Mutating a nanobody against a RelE/ParE family toxin

The target is a type II toxin-antitoxin system RelE/ParE family toxin from Selenomonas.

Target sequence: MRYRLIVPAYVEAQIDACIAYIVQTLHNPDAARSVLDELVETYERLSCLPEAAPLCRDAYLRAKNYRIITLPHHHYLLIYRMEERIVYVVGFFHMRENYRDKL

Starting nanobody, numbered sequentially rather than by an antibody scheme: QVQLVESGGGSVQAGGSLRLSCAASGVFSSAYFIGWFRQAPGKQREFVAAIFKIVDNSYYADSVKGRFTITRDNAKNTMYLQMDSLKPEDTAVYYCNAYKGPSGSLGGDYWGQGTQVTVSS

Predicted structure:
């Protein structure tokens, strides 16, 4: 039984900004492609078993029932919540960002 | 199902040129990434050149910069790789790739069957 995954346009814009940075500023198209591959893999995991990832440690985010999942080989993460059989992605961030203040 | 069809491979002497083409039905205009990879015998597949939709610009592996040019023609759903100043180390099977990227509905990763490029001394 699969969950429906919703990625809002503003989250897609966060991803686009990250990819553009890696490609344009870091001059590393291989890494950019790798981040995209891992993101698709992470979306598949969230569609199948979104309960496996932990709630955020931050008390504010945890009170919203926000969960956190990291990409396997890159310093990026998704924050999401679950409603019934829907996974709603609420942000895509670098691990070093102060994402609490942006949510 | 989407198929990518490469053409334009062949044998050429060092210093020569080849132009590879990759045709596909309707995938290039919507793809997040379109590009070329190559694999020489006994080696891992390596990145050659790509266009990322979000920046609409071309990117190249260091080994081919200044010699290879990737372009696309969205009206014809065709991607090209112009290869100039070819070297024996460019000998490989060349694969075209279109990657629809991540979306709320899962994206697709499409590969051609490959075309042989052989560069002799």
């Amino acid at each position: 039984m699969r969950y429906r995954l919703i990625v809002p346009a503003y989250v897609e814009a966060q991803i686009d900004a990250c990819i553009a940075y890696i490609v344009q500023t870091l001059h590393n198209p291989d890494a950019a492609r790798s981040v995209l591959d891992e993101l698709v893999e992470t979306y598949e995991r969230l569609s199948c078993l979104p309960e496996a990832a932990p709630l955020c440690r931050d008390a504010y985010l945890r009170a919203k029932n926000y969960r956190i999942i990291t990409l396997p080989h890159h310093h990026y993460l998704l924050i999401y919540r679950m409603e019934e059989r829907i996974v709603y992605v609420v942000g895509f961030f670098h691990m070093r960002e102060n994402y609490r203040d942006k949510l | 199902q989407v198929q990518l069809v490469e053409s334009g491979g062949g044998s050429v002497q060092a210093g020569g040129s080849l132009r590879l083409s990759c045709a596909a039905s309707g995938v290039f205009s919507s793809a997040y990434f379109i590009g070329w990879f190559r694999q020489a015998p006994g080696k891992q597949r390596e990145f050659v050149a790509a266009i990322f939709k979000i920046v609409d610009n071309s990117y190249y592996a260091d080994s081919v910069k200044g010699r290879f040019t990737i372009t696309r023609d969205n009206a014809k759903n065709t991607m090209y790789l112009q290869m100039d100043s070819l070297k024996p180390e460019d000998t490989a099977v060349y694969y075209c790739n279109a990657y629809k990227g991540p979306s709320g509905s899962l994206g697709g990763d499409y590969w051609g069957q490959g075309t042989q490029v052989t560069v002799s001394s």

All structures and binding outcomes described here are computed predictions, not measurements.

Problem: What impact does G104V/G107L have on the binding strength of the starting design?

Solution: Predicted binding strength increases, and this variant becomes the running best. In CDR3, Gly104 only grazes the target and Gly107 makes no lasting contact. Val104 now rests against target Leu5 and Tyr43, and Leu107 against target Val40. Covering this nonpolar patch probably explains the gain, though neither mutation can be credited alone.

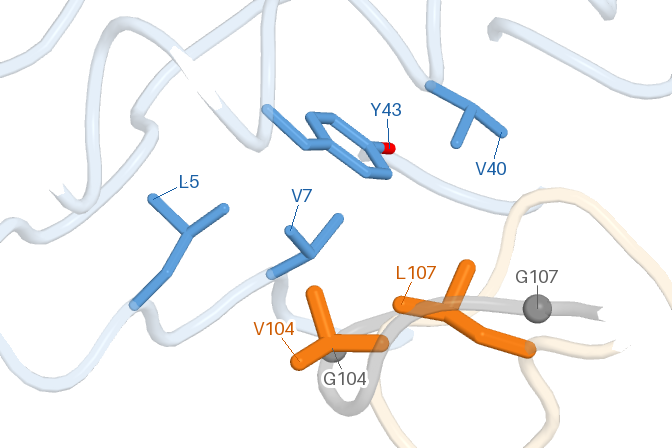
G104V/G107L beside target Leu5, Val7, Val40 and Tyr43, with old side chains gray, new ones orange and target residues blue. Here and below, any dashes link polar atoms that lie close in one sampled model; only those that persist from model to model count as bonds in the text.

Problem: Does Y32L/Y99I undermine what the running best already does well?

Solution: Yes, it undermines predicted binding. In CDR1, Leu32 still touches target Leu36 but loses the tyrosine's hydrogen bond to Asp16. In CDR3, Ile99 gives up target Val40 and a hydrogen bond to the Leu36 backbone. Either mutation could be responsible, and neither is carried forward from this variant.

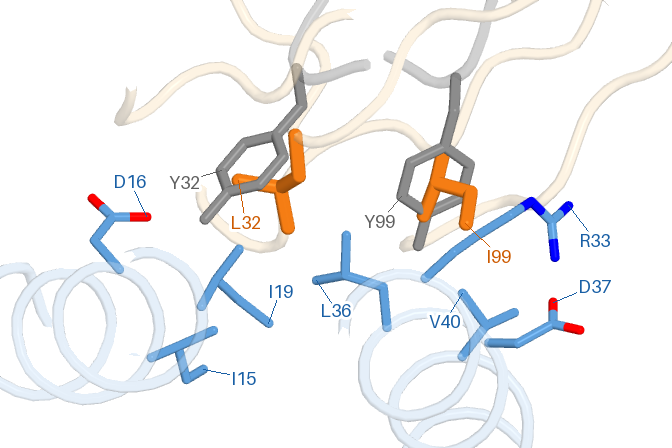
Y32L/Y99I with target Asp16, Arg33, Leu36 and Val40.

Problem: Would K53R/D109K help or hurt the interaction with the target?

Solution: It is predicted to help, and both mutations are kept. The charge reversal in CDR3 trades the salt bridge from Asp109 to target Arg33 for one from Lys109 to target Asp37. Binder Tyr99 also gains hydrogen bonds to both target residues. CDR2 position 53 has no stable contact before or after. Extra positive charge may suit this largely acidic face.

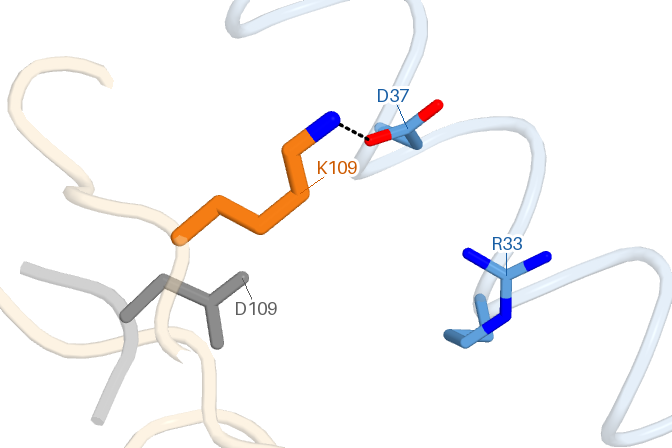
D109K with target Arg33 and Asp37.

Problem: Put plainly, does F52L/V55L help or harm binding?

Solution: It harms predicted binding severely. In the running best, CDR2 Phe52 lies against target Ile19, Val23, Pro29 and Ala32, while Val55 meets target Ala20 and Gln24. The variant cannot be placed reliably, so its contacts are unknown. Since leucine is also nonpolar, shape may be what matters here.

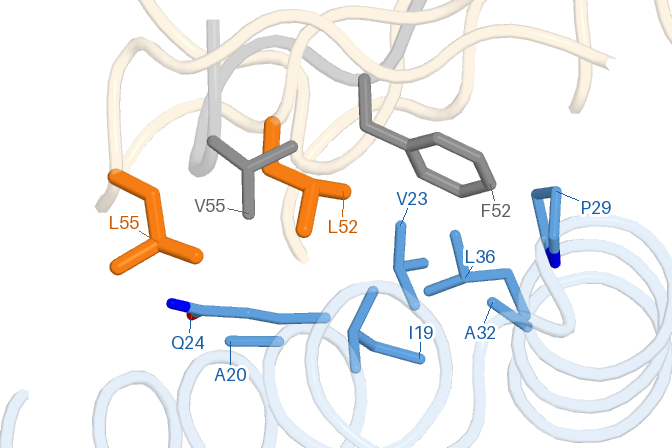
F52L/V55L with target Ile19, Ala20, Val23, Gln24, Pro29 and Ala32.

Problem: Is binding impaired by Y32K?

Solution: Yes, modelled binding is greatly impaired. Lys32 forms salt bridges with target Glu12 and Asp16 but lacks the tyrosine's contact with Ile19, and binder Val104 and Ser105 lose contacts with target Glu12. Complementary charge apparently cannot replace the broad face of an aromatic ring.

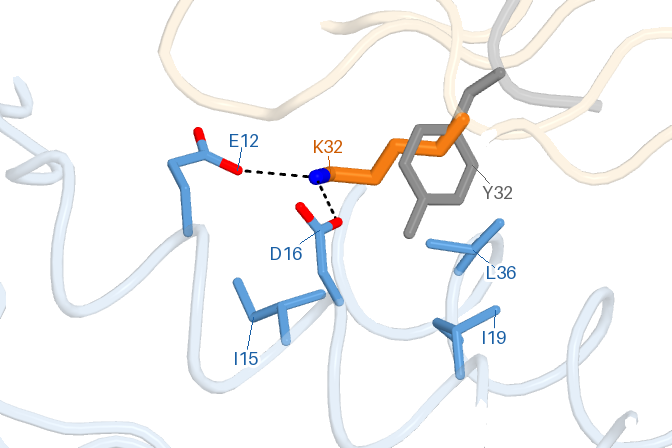
Y32K with target Glu12, Asp16, Ile19 and Leu36.

Problem: Can the F33H/L107P variant out-bind the running best?

Solution: No, it is predicted to fall far short, and no dependable arrangement of the complex emerges. Beforehand, CDR1 Phe33 leans on target Arg33 and Leu107 brushes target Leu36 and Val40. Histidine offers a smaller, more polar ring, and proline may distort CDR3, but their effects cannot be separated.

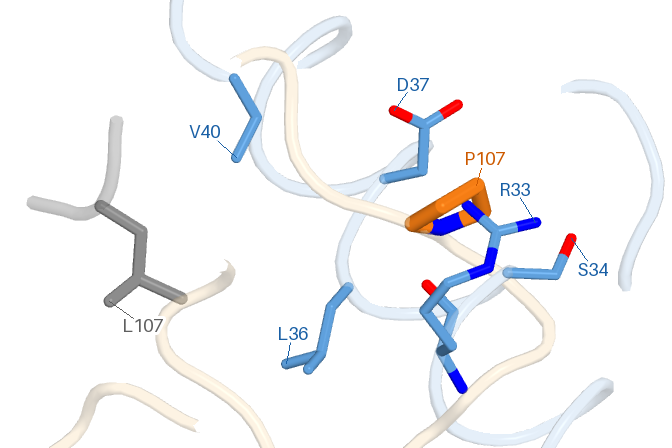
L107P, with the variant laid onto the earlier design's pose, near target Leu36, Asp37 and Val40.

Problem: How does S103Y/L107Y affect binding strength?

Solution: Computed binding strength decreases. In CDR3, Tyr103 replaces the serine's hydrogen bond to target Glu12 with one to Asp16, and Tyr107 settles against target Val40. Meanwhile, binder Val104 loses target Glu12 and Ile15. The bulky rings may make their contacts at the expense of the rest of the loop.

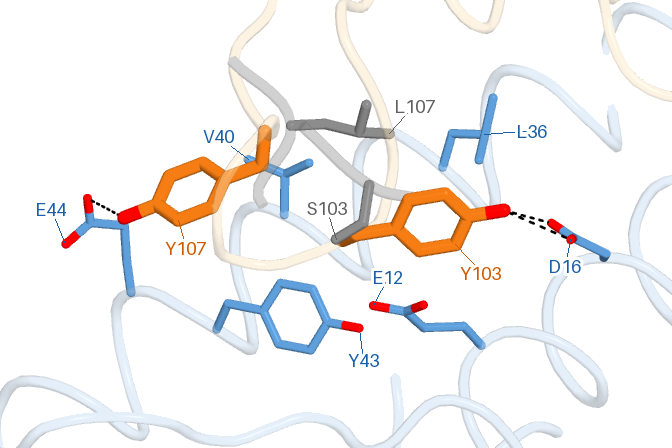
S103Y/L107Y with target Glu12, Asp16, Val40 and Tyr43.

Problem: Does Y99I alone undermine the strengths of the running best?

Solution: No, it builds on them, improving predicted binding, and it is kept. Ile99 gives up the tyrosine's hydrogen bonds to target Arg33 and Asp37 and sits against Arg33, Leu36 and Val40. The nanobody shifts, and its Tyr32 now hydrogen bonds to target Glu12 instead of Asp16 and reaches Ile15. The compact side chain may allow a better overall fit. This also points to Y32L as the likely liability in the earlier pair, although the background has since changed.

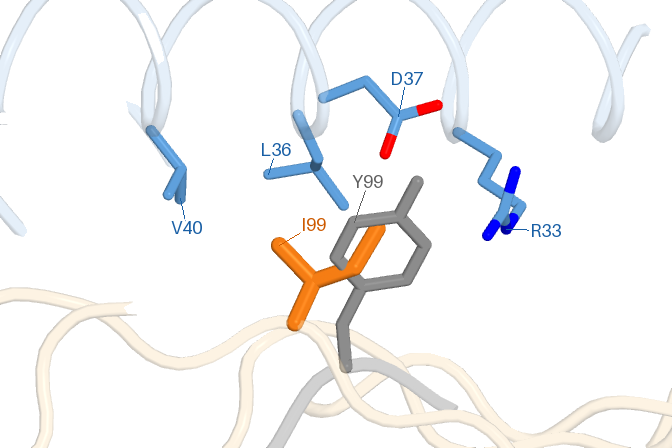
Y99I with target Arg33, Leu36, Asp37 and Val40.

Problem: Would F52W/I54K help or hurt the interaction?

Solution: It hurts the modelled interaction badly. Trp52 touches the same target residues as Phe52, while Lys54, also in CDR2, keeps target Asp16 but loses Ala20. Binder Ile99 loses target Val40. These modest changes do not explain so large a drop, though crowding by the bigger ring is possible.

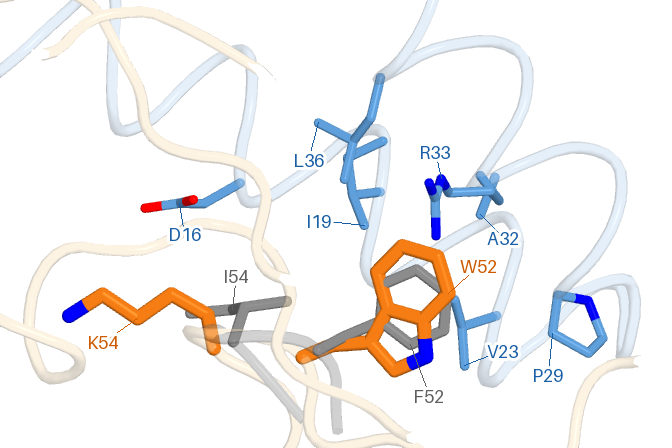
F52W/I54K with target Asp16, Ile19, Val23, Pro29 and Leu36.

Problem: In plain terms, does F52V help or harm binding?

Solution: It does great harm to predicted binding. Phe52 spans target Ile19, Val23, Pro29, Ala32, Arg33 and Leu36, whereas Val52 reaches only Val23. Valine is probably too short to fill this mostly hydrophobic hollow between the helices, and this single mutation isolates the value of the phenylalanine.

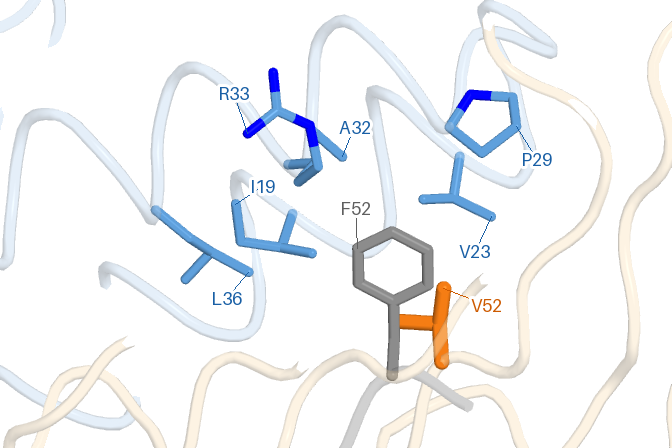
F52V with target Ile19, Val23, Pro29, Ala32, Arg33 and Leu36.

Problem: Does G108I impair binding?

Solution: Yes, it is predicted to impair it sharply. CDR3 Gly108 skims target Val40 and Glu44, but Ile108 finds no consistent partner, and binder Tyr32 moves off target Glu12 and Ile15. Glycine may permit a backbone shape or close approach that a branched side chain cannot.

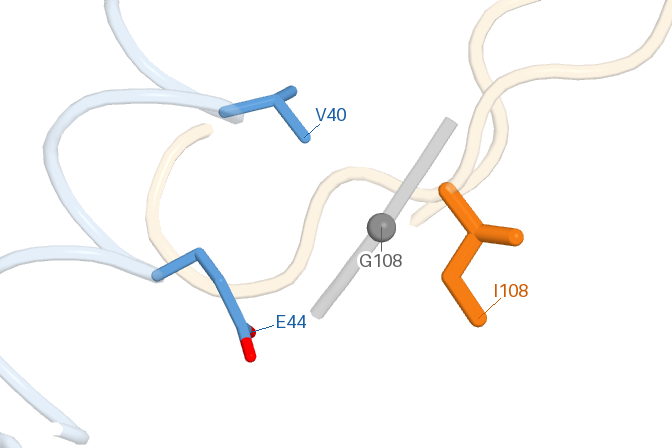
G108I with target Val40 and Glu44.

Problem: Can the Y32V/V55N variant bind more tightly than the running best?

Solution: No, its computed binding falls far short. Tyr32 hydrogen bonds to target Glu12 and covers Ile15, Leu36 and Leu39, of which Val32 retains only Leu36. Asn55 keeps target Gln24 but loses Val23. Both mutations remove nonpolar contact, a plausible shared cause.

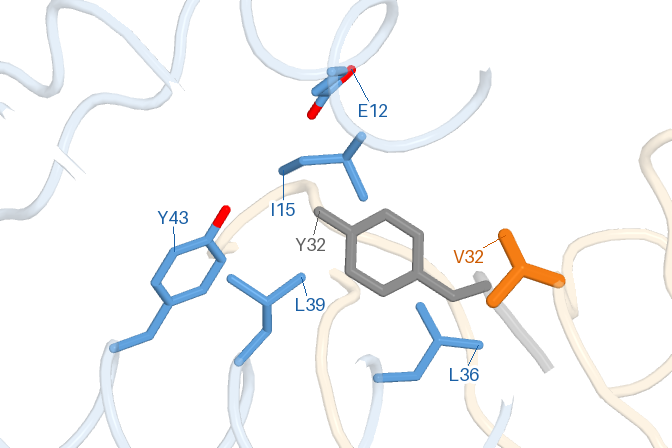
Y32V with target Glu12, Ile15, Leu36 and Leu39.

Problem: What does Y32F do to binding strength?

Solution: Predicted binding strength decreases. Phe32 preserves the ring's contacts with target Glu12, Ile15, Leu36 and Leu39, but has no hydroxyl to hydrogen bond with Glu12. Binder Ile99 also slips off target Val40. The hydroxyl seems to add something beyond the ring's packing.

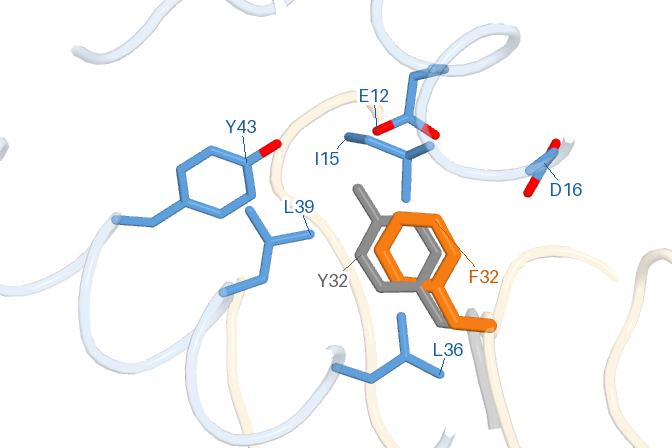
Y32F with target Glu12, Ile15, Leu36 and Leu39.

Problem: Does I54F/P102S undermine the running best's hold on the target?

Solution: Yes, the modelled hold weakens. CDR3 Pro102 nestles against target Leu5, Val7 and Tyr43, contacts that Ser102 exchanges for a backbone hydrogen bond to target Glu12. Phe54 keeps target Asp16 but loses Ala20. Lost nonpolar packing at either site could account for the decline.

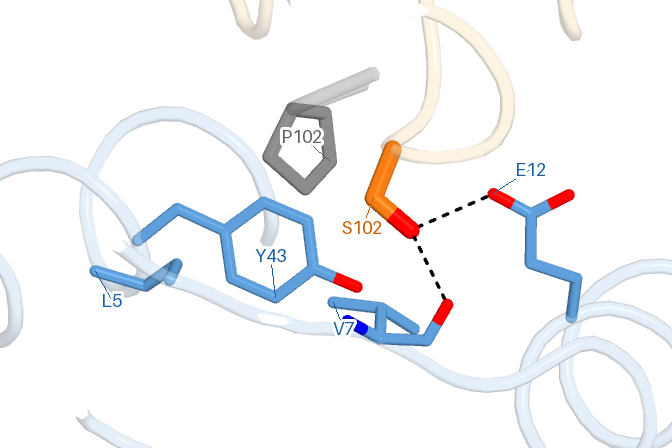
P102S with target Leu5, Val7, Glu12 and Tyr43.

Problem: Would F33M help or hurt the interaction?

Solution: It is expected to hurt. Met33 still touches target Arg33, but that arginine loses its hydrogen bond with binder Asn97 and its contact with binder Ile99. The flat phenylalanine ring may position the arginine for these neighbours better than a flexible methionine does.

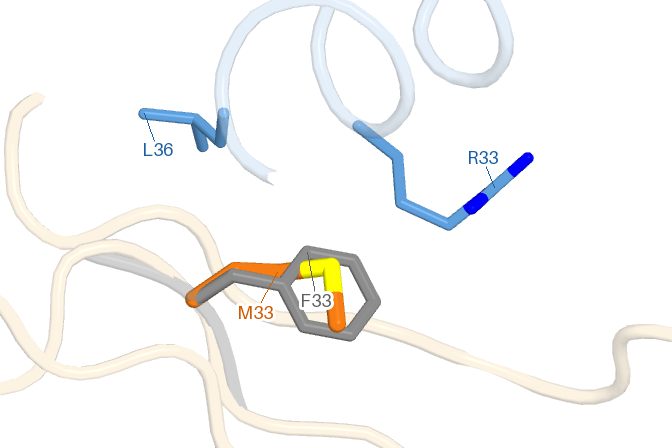
F33M with target Arg33 and Leu36.

Problem: Simply put, does P102R/G108L help or harm binding?

Solution: It harms computed binding heavily. Neither Arg102 nor Leu108 holds a contact with the target, so the proline's packing against target Leu5, Val7 and Tyr43 goes unreplaced. Binder Tyr32 also leaves target Glu12 and Ile15, as it does with G108I. Removing a proline and a glycine together may reshape CDR3.

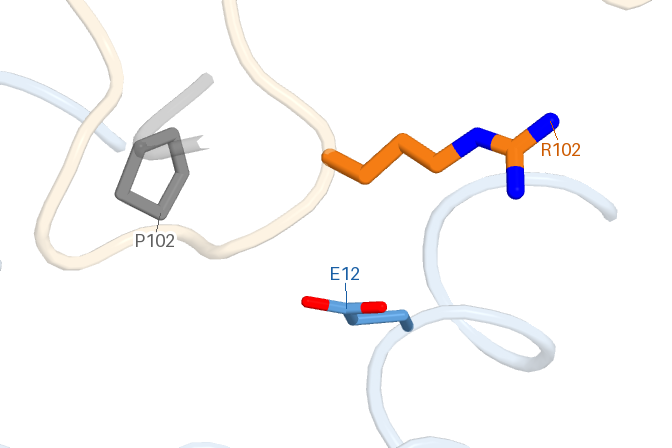
P102R, with the old binder laid onto the new pose, and target Glu12.

Problem: Is binding impaired by Y32L alone?

Solution: Yes, predicted binding is severely impaired. Leu32 retains only target Leu36, and the salt bridge that binder Arg53 now makes with target Glu12 disappears. Phenylalanine costs less in the same background, suggesting that this position needs the reach of a ring as well as hydrophobicity.

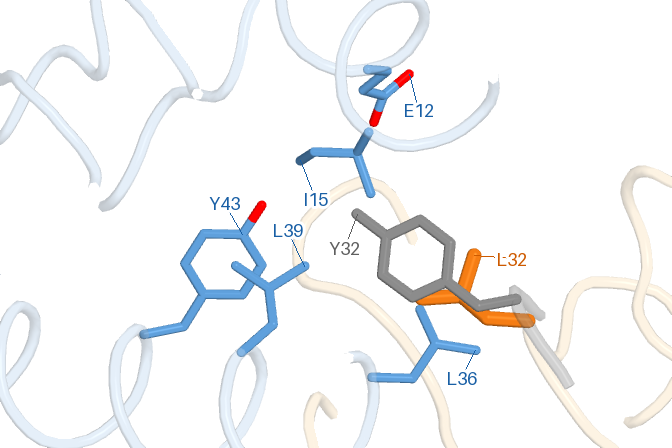
Y32L with target Glu12, Ile15, Leu36 and Leu39.

Problem: Can the I54A/Y59R variant out-bind the running best?

Solution: Yes, it is predicted to, and it becomes the running best. Ala54 keeps target Asp16 and Ala20 and adds Ile19, while Arg59, also in CDR2, keeps target Val23 but loses Pro29. Binder Tyr32 gains target Val40 and a hydrogen bond to Tyr43. Alanine may let the helix sit closer, and arginine may suit the acidic surface, but neither is tested alone.

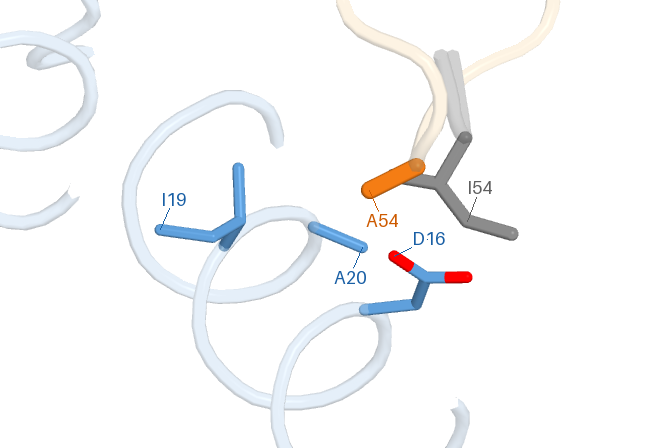
I54A with target Asp16, Ile19 and Ala20.

Problem: What impact does R53D/A54E have on binding strength?

Solution: Predicted binding strength drops steeply, and the variant has no trustworthy placement on the target. In the running best, Arg53 forms salt bridges with target Glu12 and Asp16, and Ala54 lies against that same aspartate. Acidic replacements would probably remove those bridges and be repelled by the helix.

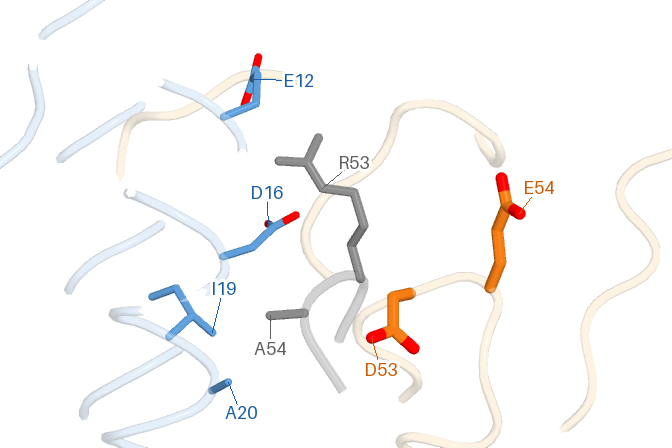
R53D/A54E, with the variant laid onto the earlier design's pose, near target Glu12, Asp16, Ile19 and Ala20.

The best design overall carries K53R/I54A/Y59R/Y99I/G104V/G107L/D109K. It is predicted to bind far better than the starting nanobody, and its interface is modelled with confidence.

Final sequence: QVQLVESGGGSVQAGGSLRLSCAASGVFSSAYFIGWFRQAPGKQREFVAAIFRAVDNSRYADSVKGRFTITRDNAKNTMYLQMDSLKPEDTAVYYCNAIKGPSVSLLGKYWGQGTQVTVSS

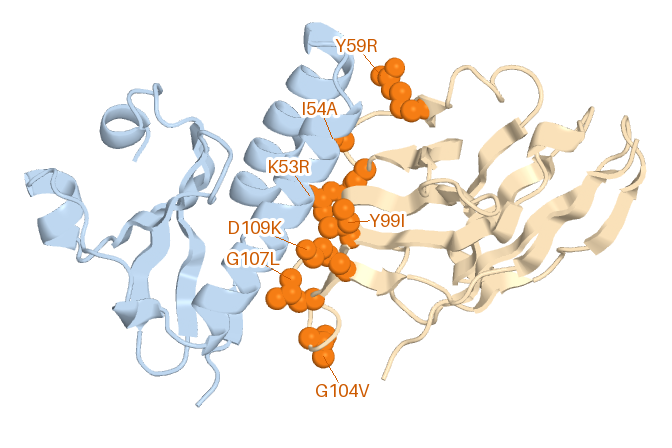
The whole final complex, with the target pale blue, the binder pale orange and side chains that differ from the start as orange spheres.

The predictions favor a binder anchored by aromatic side chains. Binder Tyr32 lays its ring across target Ile15, Leu36, Leu39 and Val40 while hydrogen bonding to Glu12 and Tyr43. Binder Phe52 fills the hollow around target Ile19, Val23 and Ala32, and binder Phe33 joins Asn97 and Ile99 in holding target Arg33.

Around these anchors, the predictions favor nonpolar side chains of modest size: Ala54 and Val55 against the target helix bearing Ala20, Ile99 and Leu107 near target Val40, and Pro102 against target Leu5, Val7 and Tyr43. Positive charge appears to suit the acidic edges, with binder Arg53 facing target Glu12 and Asp16 and binder Lys109 facing target Asp37 and Glu41. Among the retained mutations only Y99I is tested alone, so the individual value of the others is less certain.

The predictions disfavor replacing the aromatic anchors, even with similar residues, as well as adding bulk at binder Gly108 or placing acids at binder positions 53 and 54 together. A new salt bridge or hydrogen bond is not expected to pay when it costs well-fitted nonpolar packing.